Engineer: The binder covers a mostly helical surface of Cas2, a CRISPR-associated endonuclease from Acidithiobacillaceae, where arginines lie beside a hydrophobic patch.

Target: MSRLWMICYDINDSRRRRAIEQELQRYGDRVQKSVFECLLNPEQLRALRTNLLLFLDQEHDSIRYYPLCKRCQDKVCWQGIGNRPDTAEWHIM

Starting minibinder: NEEESEEEVDRQYPAVMMLFKIAMEALKKGPKEARKVAEAFKEMLKAAEKSGEGLSLIRLGLRNLIRILEEELAQ

Computed backbone of the complex, before any changes:
């Protein structure tokens, strides 16, 4: 069963940040400078976490994964540019 | 300079993903092959470190992959 994940990161090097963002873009959409929303089943989440670890400097970088329940997904609001969270299952390339 | 950094990432990203694939295939084959790959990665890391500040993602990827392989081998 897929769930929408909000993935937030603080990466202190432009090269590592670019690699992490390239990987995140395979699974979802950027919604803020350092925030992605990704629709993931448990297998995809596990794969994403492993792949991001390859580019993470564990002493200087951080990534946080927040699950959004279905009820919470429908209540997401935004101001300025942006869109409703994308929950399409085919988004992974 | 930021342009050069993006070019470095673009060149190194797929290389790190290939090293990851090699590591995962080695683990599937068993401990003997995984140890062989871990030692090869250590030699590659040593060589890459001689470039100084270059190959930063490849160096990081190799360090992380060596750790992953050794953790799996310790089980």
């Amino acid at each position: 069963m897929s769930r929408l994940w909000m993935i937030c990161y603080d990466i202190n090097d432009s090269r590592r940040r670019r690699a992490i963002e390239q990987e995140l873009q395979r699974y979802g959409d950027r919604v803020q400078k350092s925030v992605f929303e990704c629709l993931l089943n448990p297998e995809q989440l596990r794969a994403l976490r492993t792949n991001l670890l390859l580019f993470l400097d564990q002493e200087h970088d951080s990534i946080r994964y927040y699950p959004l329940c279905k009820r919470c997904q429908d209540k997401v609001c935004w101001q300025g540019i942006g869109n409703r969270p994308d929950t399409a299952e085919w988004h992974i390339m | 300079n930021e342009e050069e950094s993006e070019e470095e990432v673009d060149r190194q990203y797929p290389a790190v993903m290939m090293l990851f694939k090699i590591a995962m295939e080695a683990l599937k084959k068993g401990p003997k092959e995984a140890r062989k790959v871990a030692e090869a990665f250590k030699e590659m890391l040593k060589a890459a470190e001689k470039s100084g500040e270059g190959l930063s993602l490849i160096r990081l990827g190799l360090r992380n992959l060596i750790r992953i392989l050794e953790e799996e081998l310790a089980q």

Analyst: Every structure and binding outcome here is computed, not measured. Substitutions are in the binder, which uses its first and third helices; the partners they touch belong to the target.

Engineer: Take Met17Val, Phe20Tyr and Leu57Glu. Met17 rests on Asn51, Leu54 and Phe55, Phe20 on Thr50 and Leu54, and Leu57 on Arg15, Arg16 and Ala19. Upgrade or downgrade?

Analyst: A large predicted downgrade, with no reliable docking. Shortening methionine and adding polar groups may weaken hydrophobic packing.

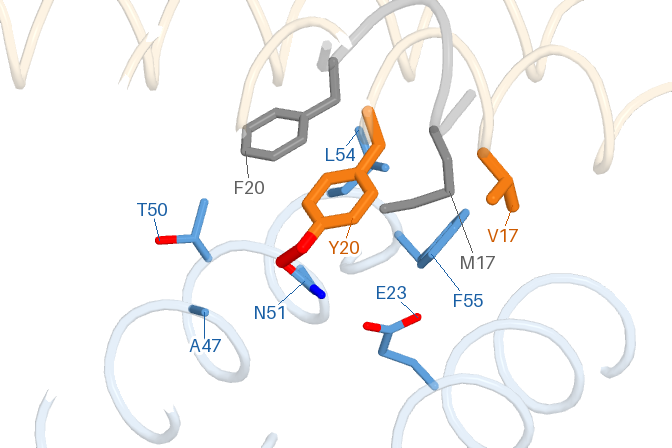
Phe20Tyr and Met17Val near Thr50, Asn51, Leu54 and Phe55, with old side chains gray, new ones orange and target residues blue. Only one of the repeated predictions is pictured each time, with dashes for its possible hydrogen bonds; the description keeps to bonds found in a majority of the models.

Engineer: Asp10Val, Tyr13Trp and Leu65Val? Asp10 pairs with Arg18 and hydrogen-bonds to Gln22. Tyr13 contacts Ala19 and Phe55 and hydrogen-bonds to Glu23; Leu65 meets Leu54. Beneficial, detrimental or neutral?

Analyst: Strongly detrimental, as modelled, and the placement is uncertain. Losing the carboxylate and hydroxyl probably costs polar bonds.

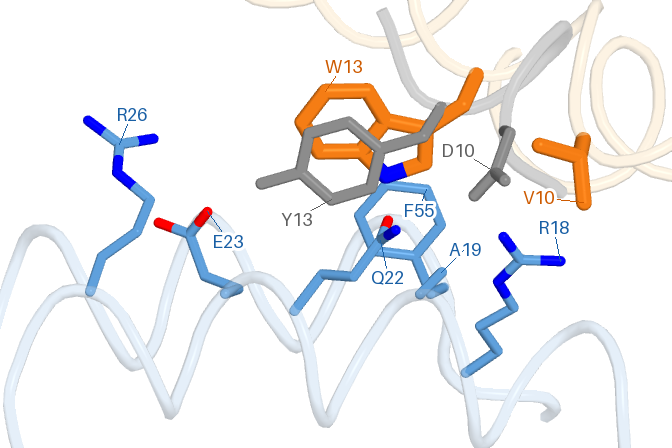
Tyr13Trp and Asp10Val beside Arg18, Gln22 and Glu23.

Engineer: Glu6Asp and Ile68Met? Glu6 forms a salt bridge with Arg18, while Ile68 grazes Leu54. Stronger or weaker?

Analyst: Predicted stronger, so this becomes the working design. Asp6 keeps the bridge with a shorter, perhaps less mobile side chain, and Met68 brushes Thr50 as well as Leu54. Either could help.

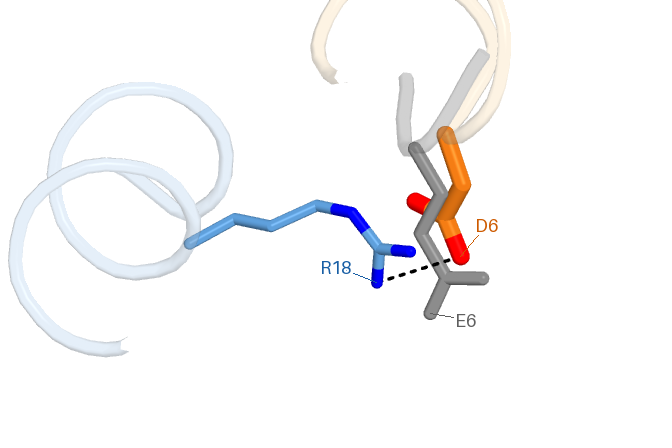
Glu6Asp beside Arg18.

Engineer: Glu4Arg, Val16Pro and Glu53Asp? Glu4 pairs with Arg15, which Glu53 skims, and Val16 sits against Leu54 and Phe55. What is the effect?

Analyst: Very unfavourable: predicted binding suffers, and no dependable complex emerges. Arginine could repel Arg15, and proline could kink the first helix.

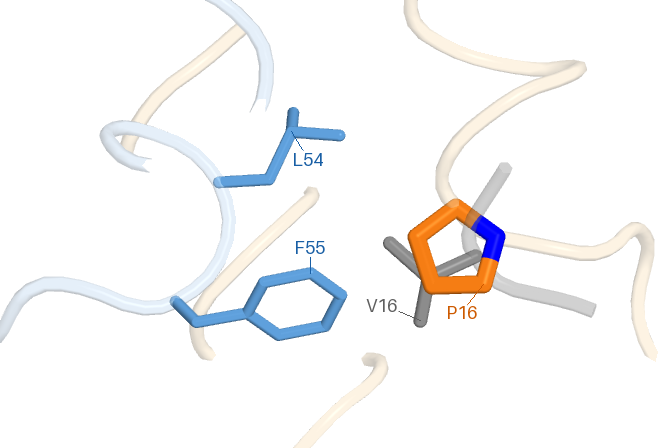
Val16Pro beside Leu54 and Phe55.

Engineer: Is Asp10Glu with Ser56Lys and Leu57Ile an upgrade or a downgrade? Asp10 bonds to Arg18 and Gln22, Ser56 touches Arg15, and Leu57 meets Arg16 and Ala19.

Analyst: A steep computed downgrade, without a trustworthy pose. Lysine beside Arg15 may be repelled, though the subtler changes could matter too.

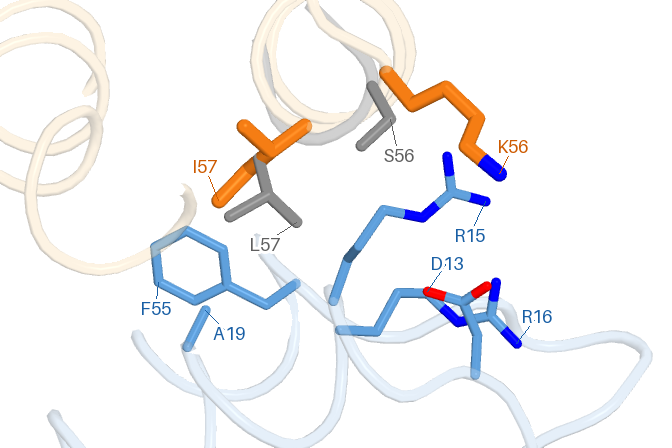
Leu57Ile and Ser56Lys near Arg15, Arg16 and Ala19, overlaid on the earlier pose.

Engineer: How would you label Val9Trp, Leu65Phe and Arg67Gln? Val9 lies against Arg15 and Arg18, Leu65 against Leu54, and Arg67 just reaches Gln58.

Analyst: Highly detrimental in the prediction, which cannot place the binder confidently. The larger aromatic side chains may crowd the interface.

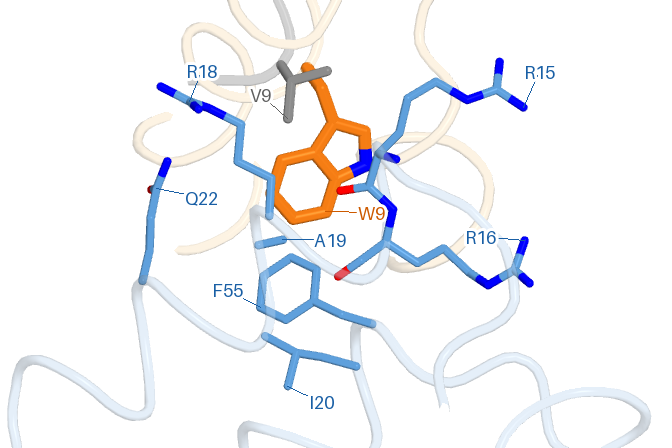
Val9Trp near Arg15 and Arg18, overlaid on the earlier pose.

Engineer: Stronger or weaker with Asp6Gln, Phe20Met and Leu65Phe? Asp6 pairs with Arg18; Phe20 and Leu65 share Leu54, and Phe20 also touches Thr50.

Analyst: Predicted far weaker, with no settled binding mode. Glutamine cannot form the salt bridge, and Leu65Phe again accompanies a loss, though neither is isolated.

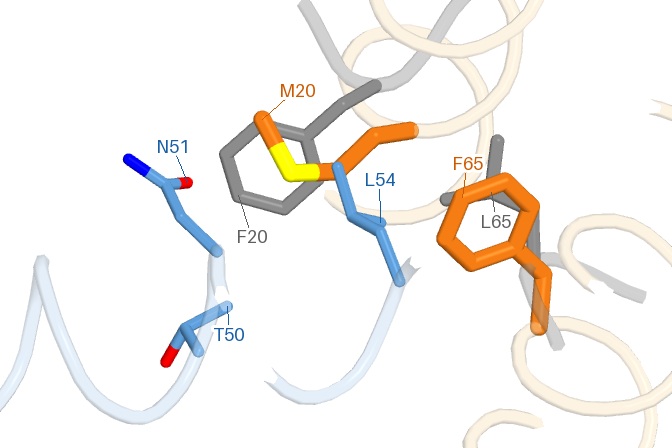
Phe20Met and Leu65Phe around Thr50, Asn51 and Leu54.

Engineer: What effect do Tyr13Glu and Leu57Gln have? Tyr13 covers Ala19, Gln22 and Phe55 and bonds to Glu23; Leu57 contacts Arg16 and Ala19.

Analyst: Sharply unfavourable for modelled binding, leaving the arrangement unresolved. Both trade hydrophobic surface for polar groups, which probably undermines packing.

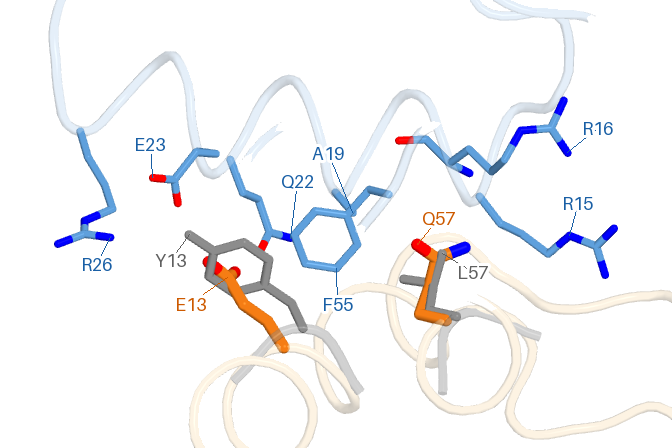
Tyr13Glu and Leu57Gln near Arg16, Ala19, Glu23 and Phe55, overlaid on the earlier pose.

Engineer: Consider Phe20Gly, Ala40Ser and Ser56Thr. Phe20 leans on Thr50 and Leu54, Ser56 on Arg15, and Ala40 has no lasting partner. Upgrade or downgrade?

Analyst: A predicted upgrade, and the new working design. Gly20 only grazes Leu54, and Ser40 makes no stable contact. Thr56 adds a hydrogen bond to Arg15, and binder Met17 reaches Glu23, while binder Glu4 loses its packing against Arg15. Those gains may contribute; the phenyl ring appears dispensable.

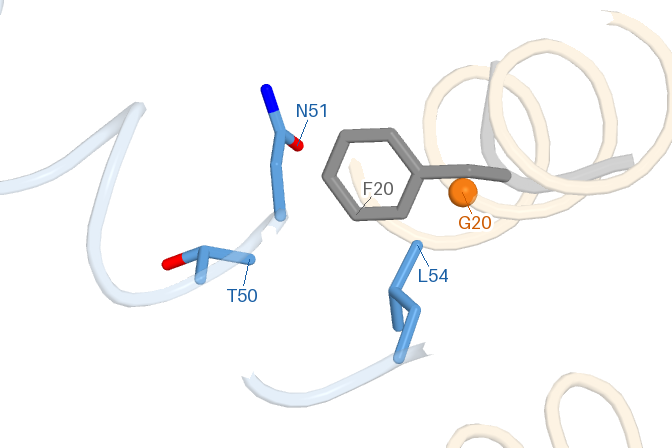
Phe20Gly beside Thr50, Asn51 and Leu54.

Engineer: Which label fits Tyr13Glu with Arg67Glu? Tyr13 spans Ala19, Gln22, Glu23 and Phe55, hydrogen-bonding to Glu23; Arg67 skims Gln58.

Analyst: Severely detrimental, as computed, with no credible docking. Glu13 would lose the ring and put a negative charge near Glu23, making it the likelier cause.

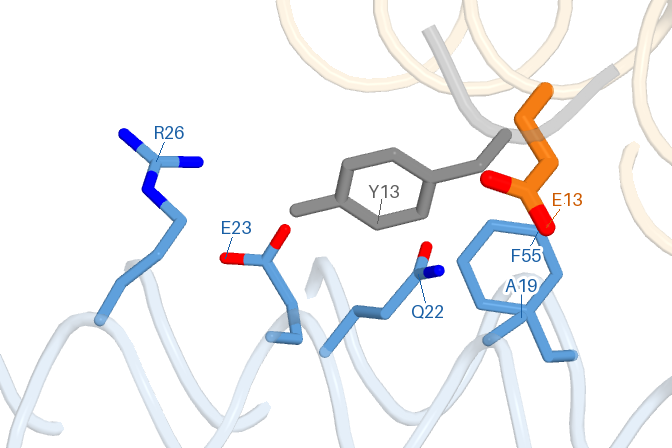
Tyr13Glu near Ala19, Glu23 and Phe55.

Engineer: Asp10Glu and Leu60Asn? Asp10 bonds to Arg18 and Gln22; Leu60 nestles against Arg16, Phe55 and Leu56. Stronger or weaker?

Analyst: Much weaker in the model. Glu10 merely brushes its partners, and Asn60 swaps packing for hydrogen bonds to the Phe55 and Leu56 backbone. Binder Asp6 and Val9 lose packing on Arg18, and binder Tyr13 on Glu23. The new bonds seem poor compensation.

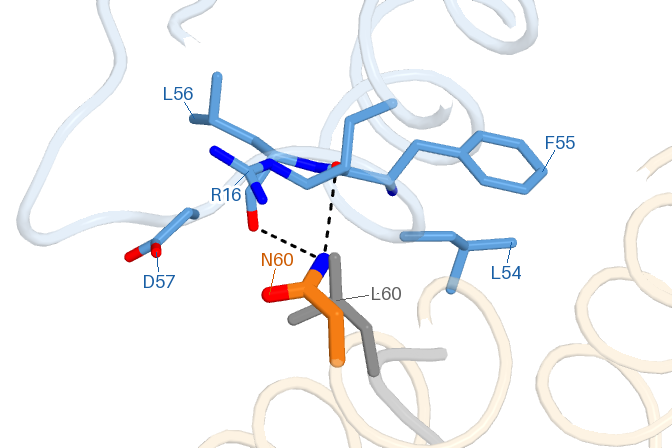
Leu60Asn beside Arg16, Phe55 and Leu56.

Engineer: Characterise Asn1His, Leu57Met and Leu60Phe. Asn1 has no steady partner; both leucines touch Arg16, and Leu60 also meets Phe55 and Leu56.

Analyst: Markedly unfavourable for predicted binding. His1 stays free, Met57 adds Arg15 and Phe55, and Phe60 adds Asp57. However, binder Val9 loses Arg18, and binder Tyr13 and Met17 lose packing on Glu23. Extra bulk may be displacing the first helix.

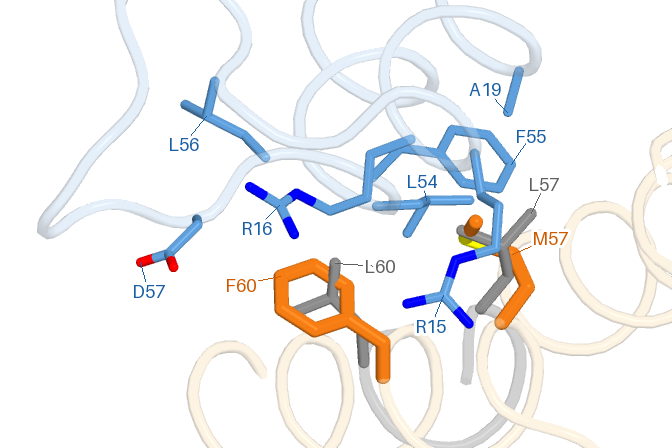
Leu60Phe and Leu57Met near Arg15, Arg16, Phe55 and Asp57.

Engineer: Upgrade or downgrade for Asp6Glu, Leu60Ser and Asn64Leu? Asp6 pairs with Arg18, and Leu60 contacts Arg16, Phe55 and Leu56. Asn64 touches Leu54 and hydrogen-bonds to the backbone of Leu53, Leu54 and Leu56.

Analyst: A major modelled downgrade. Glu6 keeps the bridge, but Ser60 loses steady contact, and Leu64 retains only packing on Leu54. The missing hydrophobic bulk and backbone bonds probably explain it.

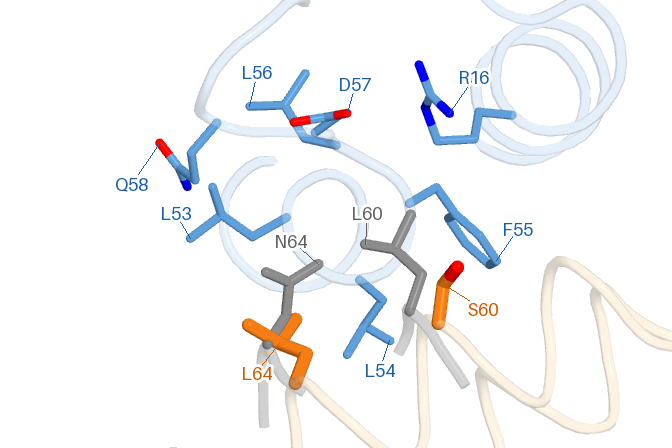
Asn64Leu and Leu60Ser near Leu53, Leu54, Phe55 and Leu56.

Engineer: Your label for Asn1Lys, Asp10Gln and Met17Trp? Asn1 is free, Asp10 bonds to Arg18 and Gln22, and Met17 touches Glu23, Asn51 and Phe55.

Analyst: Heavily detrimental by prediction. Lys1 and Gln10 hold no steady contact, and Trp17 loses Phe55. Binder Glu4 and Asp6 lose their salt bridges, although Glu4 and binder Tyr13 gain backbone-mediated hydrogen bonds with Arg15, and binder Asn64 packs against Leu53. The first helix seems to shift at the expense of charge pairing.

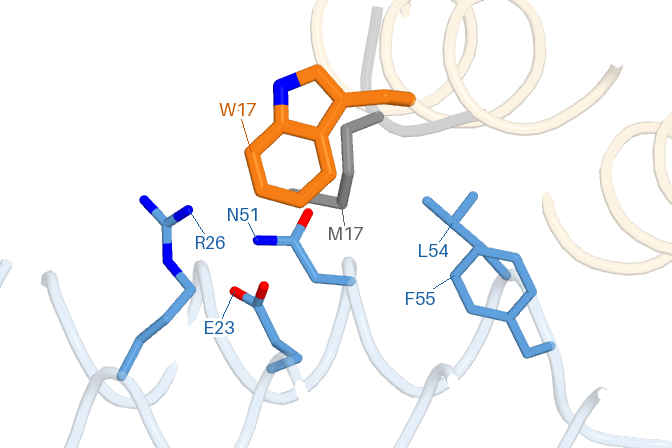
Met17Trp beside Glu23, Asn51 and Phe55.

Engineer: Glu4Leu and Tyr13Phe? Glu4 pairs with Arg15; Tyr13 covers Ala19, Gln22, Glu23 and Phe55 and bonds to Glu23. Stronger or weaker?

Analyst: Expected to be far weaker. Leu4 disengages, and Phe13 keeps the packing without the hydrogen bond. Binder Val9 gains Ala19, while binder Met17 loses Glu23. Packing alone apparently cannot replace the lost polar bonds.

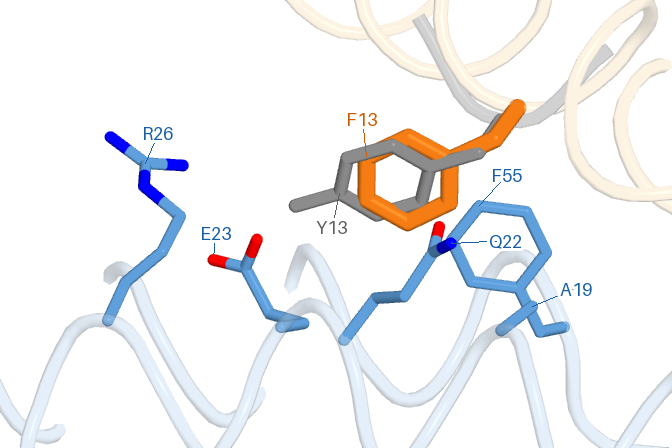
Tyr13Phe near Ala19, Glu23 and Phe55.

Engineer: What is the effect of Pro14Asp, Thr56Ser and Leu65Ile? Pro14 has no regular partner, Thr56 touches and hydrogen-bonds to Arg15, and Leu65 meets Leu54.

Analyst: Favourable: predicted binding improves, and these are kept. Asp14 has no stable partner, Ile65 still meets Leu54, and Ser56 only grazes Arg15, against which binder Glu4 packs again. The contacts explain little; removing proline may steady the first helix.

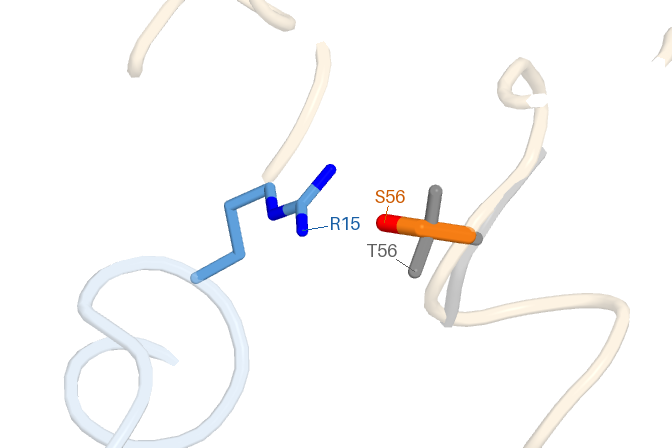
Thr56Ser beside Arg15.

Engineer: Which design is best overall?

Analyst: That one, predicted to bind far better than the start, with a confident interface. It carries Glu6Asp, Pro14Asp, Phe20Gly, Ala40Ser, Leu65Ile and Ile68Met.

Final sequence: NEEESDEEVDRQYDAVMMLGKIAMEALKKGPKEARKVAESFKEMLKAAEKSGEGLSLIRLGLRNIIRMLEEELAQ

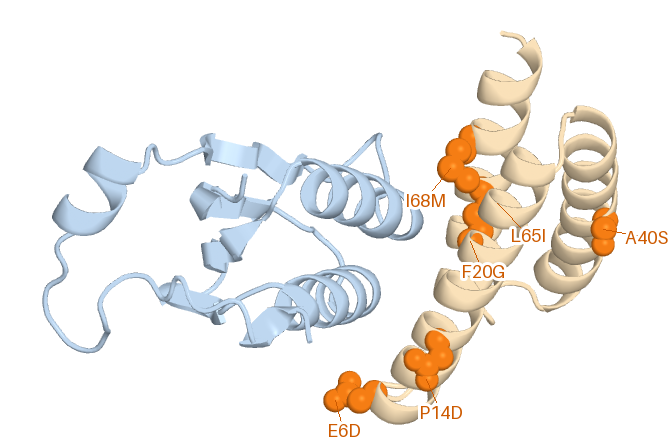
The final complex, target pale blue and binder pale orange, with side chains differing from the start as orange spheres.

Engineer: What does this target want from a binder?

Analyst: Substitutions came in groups, so individual preferences are inferences. The predictions favour acidic binder residues facing the target's arginines: Glu4 for Arg15, and Asp6 and Asp10 for Arg18, with compact Val9 alongside. Binder Tyr13 supplies a ring for Ala19 and Phe55 and a hydroxyl for Glu23. Around the target's Leu54, Phe55 and Arg16, they favour medium-sized hydrophobic side chains: binder Val16, Met17, Leu57, Leu60 and Ile65. Binder Asn64 offers an amide to the target's backbone.

They disfavour removing those acids, lengthening Asp10, placing positive charge near Arg15, introducing proline into the first helix, and making the hydrophobic positions polar or bulkier.